User: The target is an antibiotic biosynthesis monooxygenase from the PVC group.

Target sequence: MICVIATIEVAAGRRDELLALFRNLVPKVRAEDGCIEYAPLIDAPGGLAAQAPPNENSLVILEKWESLDALKAHLKTIHMAEYFEQAEQLRLSMELRILRPALE

Starting antibody Fv, numbered sequentially along each chain: VH: EVQLVESGGGLVQPGGSLRLSCAASGFTQTYYIDHWVRQAPGKGLEWIGEILSEFGLINVHEKFKDRFTISVDKAKNSAYLQMNSLRAEDTAVYYCTRAVKIGGILFVLDVWGQGTLVTVSS VL: DIQLTQSPSSLSASVGDRVTITCRASESLELNGYTYLQWYQQKPGKAPKLLIYAASRLLSGVPSRFSGSGSGTDFTLTISSLQPEDFATYYCQQDKINVTFGQGTKLEIK

This is the structural model for those sequences.
């Protein structure tokens, strides 16, 4: 099992446009072989001092895949290609963390 | 009018290094996969590896992973194959090919360069 | 690696003949509703040319005498009436996991 945290820096004021693209993309990703979880997330009002300051121009994608091969296959799908081309002007940057369980 | 042009092939001694270039022109897609494939004289096609235009995803076959690396320069619309510790069995024609979306359904190795010959001989 | 085995390795045929070439994969090439199998033609000294993608879809500009069929692990390329320009080597190729080519089938004039 592979966990992925994708953090997307979004062009100012354009996060709702990006979320609209994810509304169409998410069902297609969740139907992929080896997809366990695929969820766009934004900051919630946590009320905790330890919480990092909310960022209205940030979007986090929480992903779980059965294997690294499933993740690699996901990145080669047509719906990912279409999403990336559609989102080109909305994304300023993206960072991926590929993680695995540290504890049994 | 899409085109891939390989360059950098030539004669090199065993243990040497060579850097192959693949210059792309005429493409409009921004999400694509570049591949390197070789063919030894009289032999079949052998895949070396790939690089996705996004994410920095590089996948080199385990056979070559410790000697060959793949990179891209998006500003120059070029891909590169760095080959180190070359051996006689690396003698081949080296092709670059770009997998682009075809028919709205799949990435397919559709566009190929002409190939560049690498000869490893003492 | 997914292995692709072509049959036959070579054959001789005459202009006008119907020819079939088979490709067997060591595991299914089906993924996410698509079939990850292509067919290529290669003439001596030239780069491979794509003929068929997704097992059965003819690339635009390829003559209609070429057709592909099959699913799962078993695939066929058919040339319905050979022309002089069809004498070449043919490869199947998968890209479900990495990329693998079959060993090739050399089609020669009888």
């Amino acid at each position: 099992m592979i966990c992925v945290i994708a953090t997307i820096e979004v062009a100012a004021g354009r996060r709702d446009e990006l979320l609209a693209l994810f509304r169409n993309l998410v069902p297609k990703v969740r139907a992929e072989d080896g997809c366990i979880e695929y969820a766009p997330l934004i900051d919630a009002p946590g009320g905790l001092a330890a919480q990092a300051p909310p960022n209205e121009n940030s979007l986090v994608i929480l992903e779980k895949w059965e294997s690294l091969d499933a993740l690699k296959a996901h990145l080669k799908t047509i719906h990912m290609a279409e999403y990336f081309e559609q989102a080109e002007q909305l994304r300023l940057s993206m960072e991926l963390r590929i993680l695995r369980p540290a504890l049994e | 009018e899409v085109q891939l042009v390989e360059s950098g092939g030539g004669l090199v001694q065993p243990g040497g290094s060579l850097r192959l270039s693949c210059a792309a022109s005429g493409f409009t897609q921004t999400y694509y996969i570049d591949h390197w494939v070789r063919q030894a004289p009289g032999k079949g096609l052998e895949w070396i590896g790939e690089i996705l235009s996004e994410f920095g995803l590089i996948n080199v076959h385990e056979k070559f992973k410790d000697r060959f690396t793949i990179s891209v320069d998006k500003a120059k619309n070029s891909a590169y194959l760095q080959m180190n510790s070359l051996r006689a069995e690396d003698t081949a024609v080296y092709y670059c090919t770009r997998a682009v979306k075809i028919g709205g359904i799949l990435f397919v190795l559709d566009v190929w360069g002409q190939g560049t010959l690498v000869t490893v001989s003492s | 690696d997914i292995q692709l085995t072509q049959s036959p390795s070579s054959l001789s045929a005459s202009v006008g003949d119907r020819v079939t070439i088979t490709c067997r994969a060591s595991e299914s090439l089906e993924l996410n509703g698509y079939t990850y199998l292509q067919w290529y033609q290669q003439k001596p000294g030239k780069a491979p040319k794509l003929l068929i993608y997704a097992a059965s879809r003819l690339l635009s500009g390829v003559p209609s005498r070429f057709s592909g069929s099959g699913s799962g692990t078993d695939f066929t390329l058919t040339i319905s009436s050979l022309q002089p320009e069809d004498f070449a080597t043919y490869y199947c190729q998968q890209d479900k996991i990495n990329v693998t080519f079959g060993q090739g089938t050399k089609l020669e004039i009888k």

Advisor: All structures and effects on binding here are a model's predictions, not measurements.

User: Rate VH I33L: is it predicted to help, hurt or be neutral?

Advisor: Neutral. VH I33, in CDR-H1, rests against the target's K76, and leucine does the same. Both are hydrophobic and of equal size, so either can presumably cover the lysine's hydrocarbon stem. The parent sequence keeps I33.

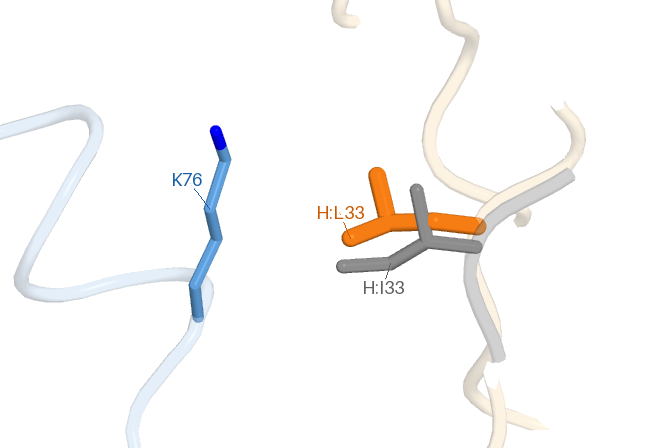
VH I33L beside target K76, with the old side chain gray, the new one orange and the target's residues blue. The close-ups each come from a single predicted structure, whose polar contacts are dashed; the text goes by what most predictions agree on, which may be fewer bonds.

User: Weaker or stronger: the binder with VH T30H?

Advisor: Weaker, in the prediction. VH T30, in CDR-H1, only grazes the target's E85 and E88, whereas histidine forms a hydrogen bond to E88. That apparent gain does not explain the outcome, though an exposed hydrogen bond often adds little because water is an equally good partner. T30 stays.

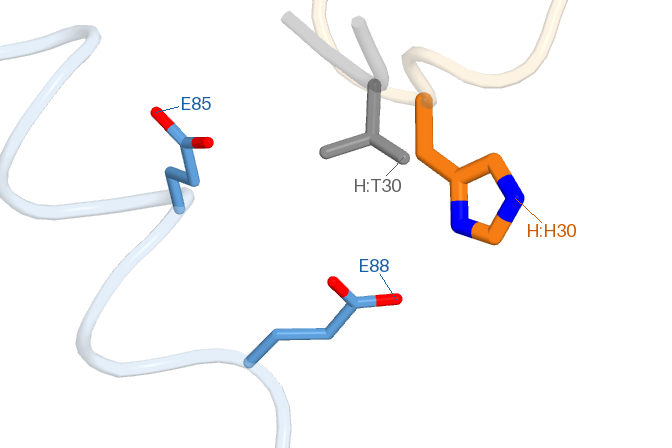
VH T30H with target E85 and E88.

User: Does VH Y31M compromise binding relative to the parent sequence?

Advisor: Yes, it is predicted to. VH Y31 hydrogen-bonds to the backbone of target L75 and lies against A81, F84 and E85. Methionine, with neither ring nor hydroxyl, keeps only F84.

The pose also shifts. VH K101 leaves target I78, VL N32 loses its side-on contact with target E32, and VL L31 moves from target D33 to A31. VH E50 draws against target K76, but VL E27 ends up near the like charge of target D33. The tyrosine seems to help position the whole antibody, and it is retained.

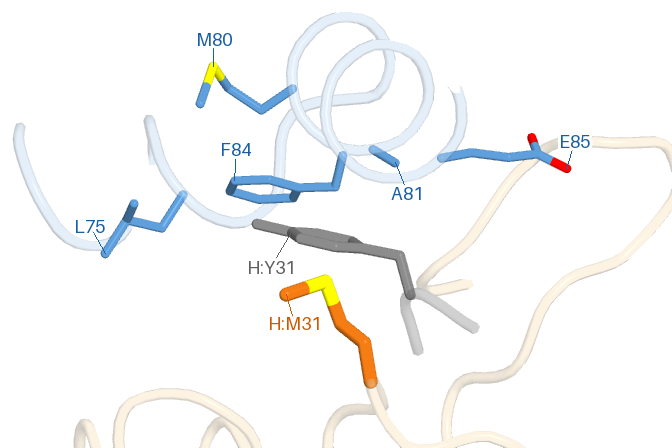
VH Y31M with target L75, M80, A81, F84 and E85.

User: Is the mutant with VH L57E and VH K101R worse at binding the target than the parent sequence?

Advisor: Yes, it is computed to be worse. In CDR-H2, L57 leans on the target's K72, while glutamate hardly reaches it despite the opposite charge. In CDR-H3, arginine gives up the lysine's contact with target I78, meeting A81 and forming salt bridges with E82 and E85 instead. The new charge pairs may not repay the lost nonpolar contact, but neither mutation can be blamed individually. Both are dropped.

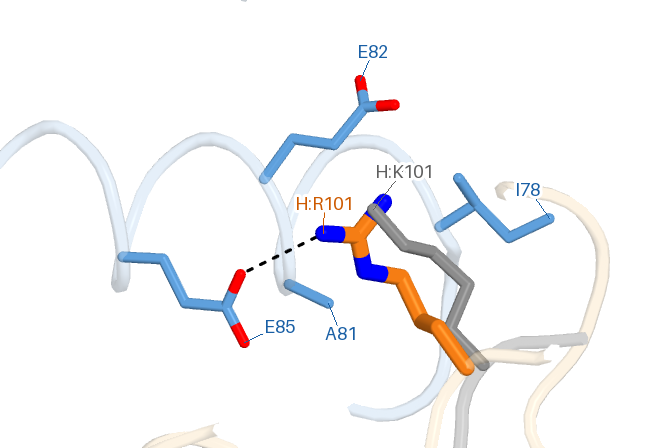
VH K101R with target I78, A81, E82 and E85.

User: How does the VL N32I mutant compare with the parent sequence in affinity?

Advisor: Its predicted affinity falls short. VL N32, in CDR-L1, sits against target E32 and hydrogen-bonds to the backbone of target D33. Isoleucine touches the target's K28, A31 and E32, but its side chain cannot make that bond.

The pose moves, separating VH K101 from target I78, VH F107 from target K76 and VL L31 from target D33. New contacts, including VH T30 with target E88 and VL Y34 with target I78, apparently fail to compensate. N32 remains.

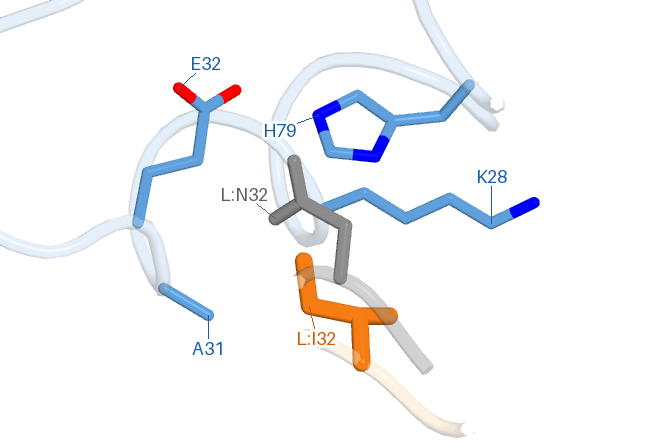
VL N32I with target K28, A31, E32 and H79, the old binder laid onto the new pose.

User: State how VH F55V alters the interaction with the target.

Advisor: The modelled interaction is enhanced. VH F55, in CDR-H2, reaches a hydrophobic patch made of the target's L75, F84, M94 and L96. Valine touches just L75 and F84, while across the interface VL N32 gains a hydrogen bond from its own backbone to target D33. The smaller side chain may let the antibody seat more comfortably, although the contacts do not establish that. F55V joins the parent sequence.

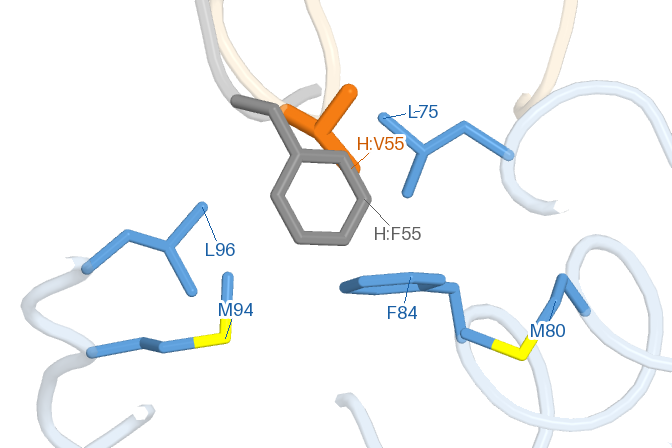
VH F55V with target L75, M80, F84, M94 and L96.

User: Rate VH L52I together with VH L106M: helps, hurts or neutral?

Advisor: The pair helps, according to the prediction. Isoleucine at 52, in CDR-H2, keeps the leucine's hydrophobic contact with target L75. Methionine at 106, in CDR-H3, only brushes target I78, as leucine did. Elsewhere, VH Y31 picks up contact with target E85 and VH L57 comes away from target K72. A subtle change in fit is plausible, but the credit cannot be divided between the mutations. Both are carried forward.

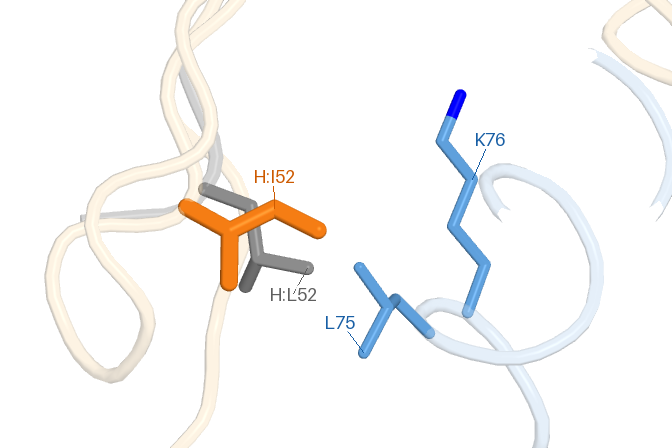
VH L52I with target L75 and K76.

User: Is the binder weaker or stronger with VL Y36Q?

Advisor: Stronger, as modelled. Neither tyrosine nor glutamine at this CDR-L1 position makes steady contact with the target, so the contacts offer no explanation. An indirect effect on how the neighboring loops sit is possible. Y36Q becomes part of the parent sequence.

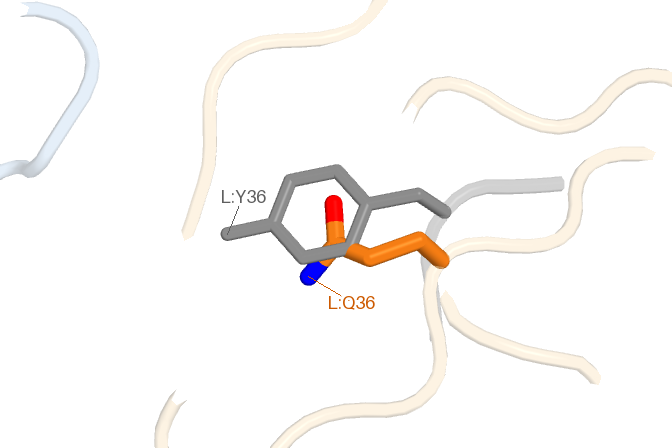
VL Y36Q, with no target residue close enough to be drawn.

User: Does VH Q29E compromise binding?

Advisor: No, it is predicted to roughly match the parent sequence. VH Q29, in CDR-H1, has no lasting contact with the target, and glutamate just skims target E85. The like charges are probably too loosely associated to matter. Q29 is kept.

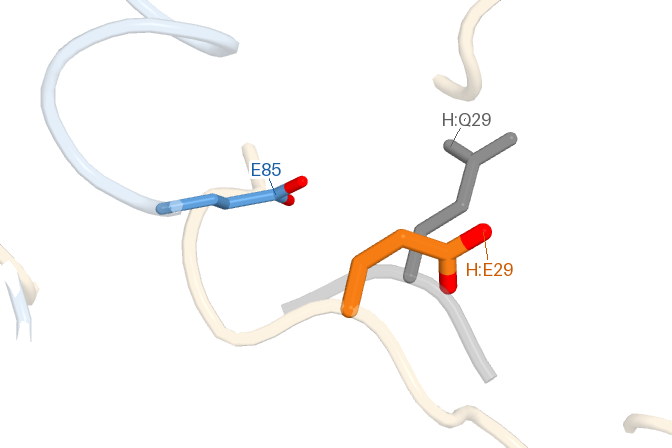
VH Q29E with target E85.

User: Is the VL N32H mutant worse at binding than the parent sequence?

Advisor: Yes, the prediction is worse. Asparagine holds target D33 through hydrogen bonds and touches target E32. Histidine abandons both for the target's A73 and T77, and VL L31 also loses D33. VL I97 gains contacts with target D69 and K76, and VH V55 with target L75, apparently without making up the loss. Polarity alone seems insufficient here, and the asparagine's compact shape may matter too. The mutation is dropped.

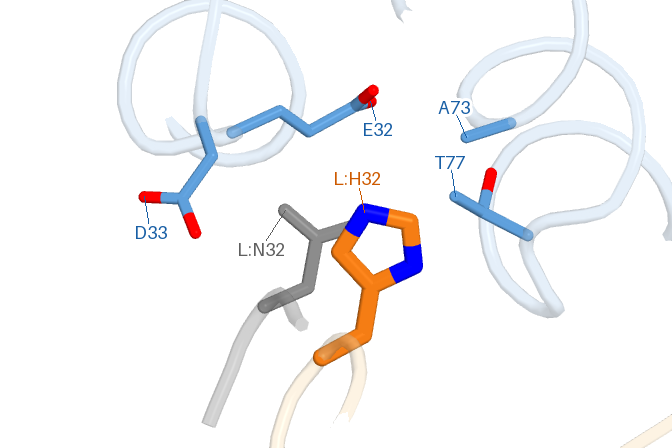
VL N32H with target E32, D33, A73 and T77.

User: How does the affinity of the VH I102K mutant compare with that of the parent sequence?

Advisor: The predicted affinities match closely. Neither side chain at this CDR-H3 position engages the target consistently, which probably explains why replacing a hydrophobic residue with a charged one matters so little. The parent sequence is unchanged.

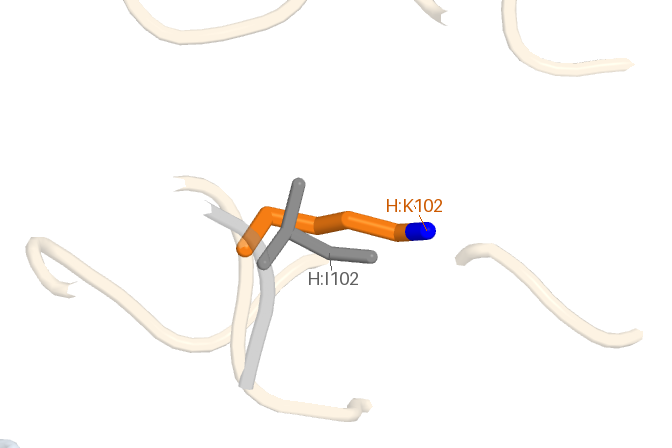
VH I102K, with no target residue near enough to be drawn.

User: State how VH I105V alters the interaction.

Advisor: It leaves the computed interaction essentially unaltered. Isoleucine and valine at this CDR-H3 position both make only glancing contact with target I78, so trimming a carbon presumably costs little. VH V55 regains a touch on target L75, which had lapsed in the parent sequence, with no evident benefit. I105 stays.

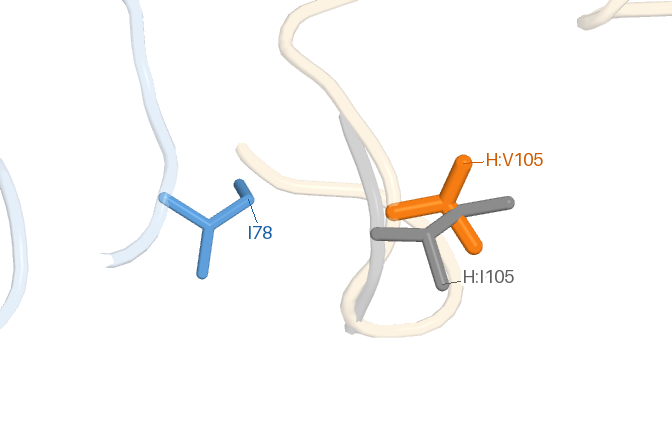
VH I105V with target I78.

User: Rate VH Q29E combined with VH G56D: helps, hurts or neutral?

Advisor: Neutral, by prediction. E29 again skims target E85, and position 56, in CDR-H2, has no steady target contact as either glycine or aspartate. VL L31 loses its contact with target D33, which suggests that this contact is dispensable by itself. Neither mutation is adopted.

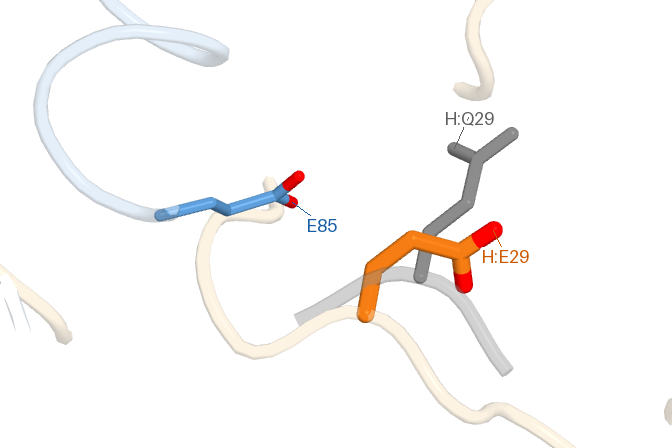
VH Q29E, from the mutant that also carries VH G56D, with target E85.

User: Weaker or stronger: the binder with VL N32R?

Advisor: Predicted to be weaker. Arginine might seem suited to the target's acidic E32 and D33, but it pairs with neither and lies against target T77. The asparagine's hydrogen bonds disappear, as does the contact of VL L31 with target D33, while the backbone of VH T30 gains a bond to target E85. As with isoleucine and histidine, the likely cost is the lost hydrogen bonding to D33. N32 is retained.

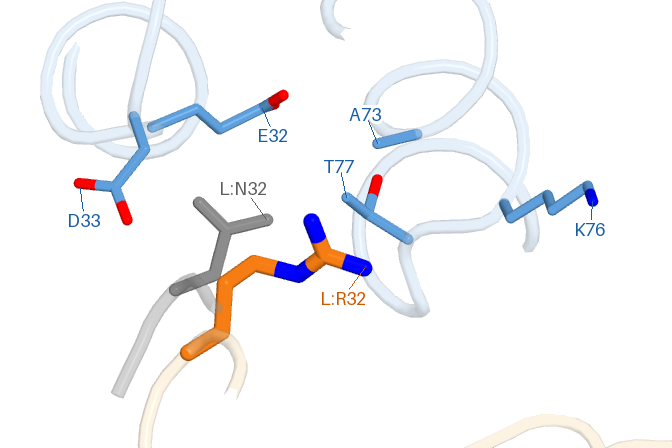
VL N32R with target E32, D33, A73, K76 and T77.

User: Does VH Y31H compromise binding relative to the parent sequence?

Advisor: Yes, the model expects it to. Histidine keeps a ring against the target's A81 and F84, but loses the tyrosine's contact with E85 and its hydrogen bond to the L75 backbone. A salt bridge that VH K101 makes with target E85 in the parent sequence also breaks, and VL L31 leaves target D33. Methionine lacked the L75 bond too, so the tyrosine's reach and hydroxyl probably both count. Y31 stays.

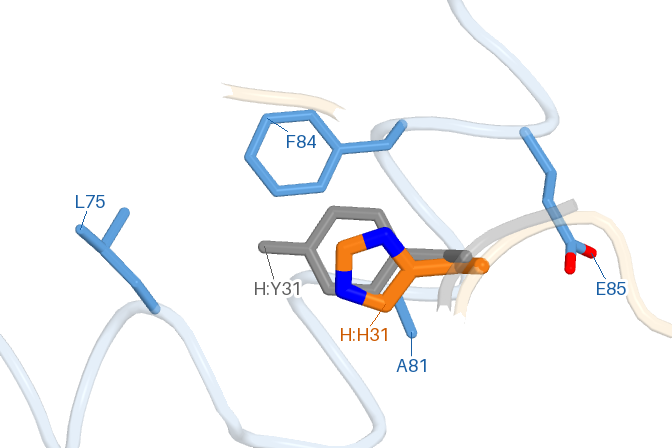
VH Y31H with target L75, A81, F84 and E85.

User: Is the mutant with VH Q29E and VL R57N worse at binding than the parent sequence?

Advisor: No, it is predicted to be about equivalent. E29 once more sits at the fringe of target E85. VL position 57, in CDR-L2, makes no steady target contact as arginine or asparagine, so its charge seems to matter little. Neither mutation is kept.

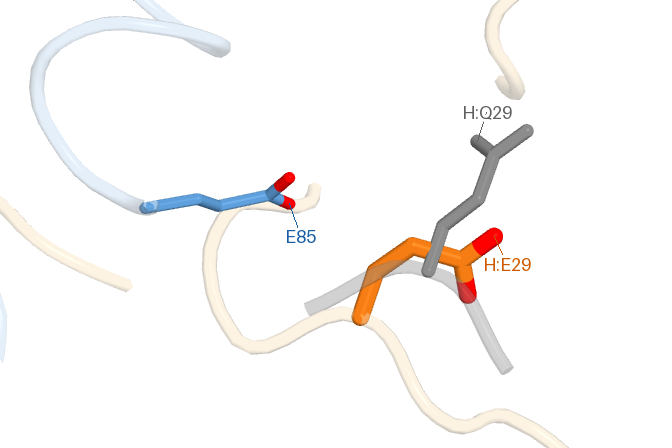
VH Q29E, from the mutant that also carries VL R57N, with target E85.

User: How does the mutant with VH V55F and VH K101Y compare with the parent sequence in affinity?

Advisor: It comes out about level in the prediction. Valine in the parent sequence touches only target F84, and phenylalanine restores contact with L75, M94 and L96. Tyrosine at 101 keeps the lysine's contact with target I78 but cannot form its salt bridge with E85. The backbones of VH T30 and Y31 gain hydrogen bonds to E85, and VH E50 settles against target K76. Since valine was favored earlier, opposing effects may cancel, but K101Y is not examined alone. Neither is carried forward.

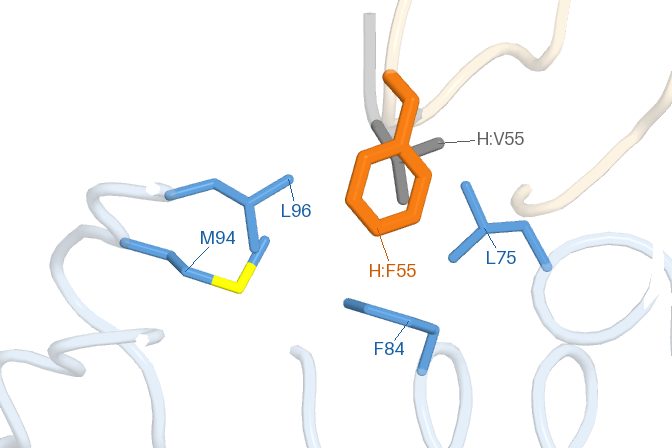
VH V55F with target L75, F84, M94 and L96.

User: Which design is best overall, and what does this target want from a binder?

Advisor: The best carries VH L52I, F55V and L106M with VL Y36Q. It is predicted to bind far better than the starting design, and its modelled interface is confident.

Final sequence: VH: EVQLVESGGGLVQPGGSLRLSCAASGFTQTYYIDHWVRQAPGKGLEWIGEIISEVGLINVHEKFKDRFTISVDKAKNSAYLQMNSLRAEDTAVYYCTRAVKIGGIMFVLDVWGQGTLVTVSS VL: DIQLTQSPSSLSASVGDRVTITCRASESLELNGYTQLQWYQQKPGKAPKLLIYAASRLLSGVPSRFSGSGSGTDFTLTISSLQPEDFATYYCQQDKINVTFGQGTKLEIK

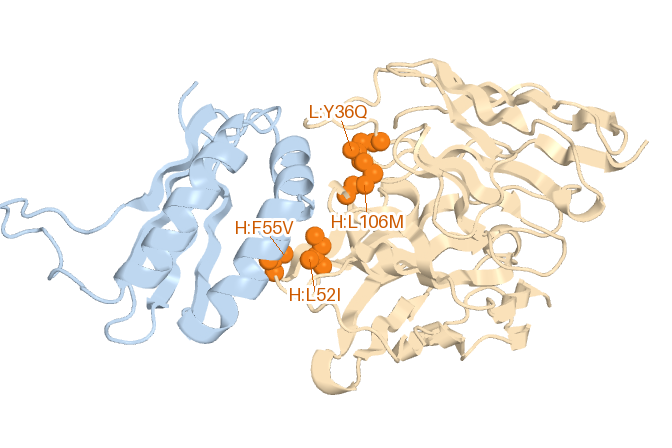
The final complex, with the target pale blue, the binder pale orange and the side chains that differ from the start as orange spheres.

The predictions favor preserving tyrosine at VH 31, which bonds to the target's L75 backbone while covering A81, F84 and E85, and asparagine at VL 32, which bonds to target D33. Every replacement tried at either position weakens predicted binding.

They also favor modest aliphatic side chains on the helical surface: VH I52 on target L75, VH V55 on F84, and isoleucine or leucine at VH 33 on K76. VH K101 touches target I78, a contact that looks worth keeping, and pairs with E85. VH F107 covers target K76, I78 and A81, VH E50 and E54 form salt bridges with target K76 and R91, and VH N59 hydrogen-bonds to target K72, though these binder residues are never varied. Glutamine is preferred to tyrosine at VL 36 for reasons the contacts leave open, while VH 29, 56, 102 and 105 and VL 57 tolerate the changes tried.

What to avoid, by these predictions, is disturbing VH Y31 or VL N32, or adding bulk or polar contacts for their own sake. Extra reach at VH 55 and a hydrogen bond from histidine at VH 30 both look attractive, yet neither improves predicted binding.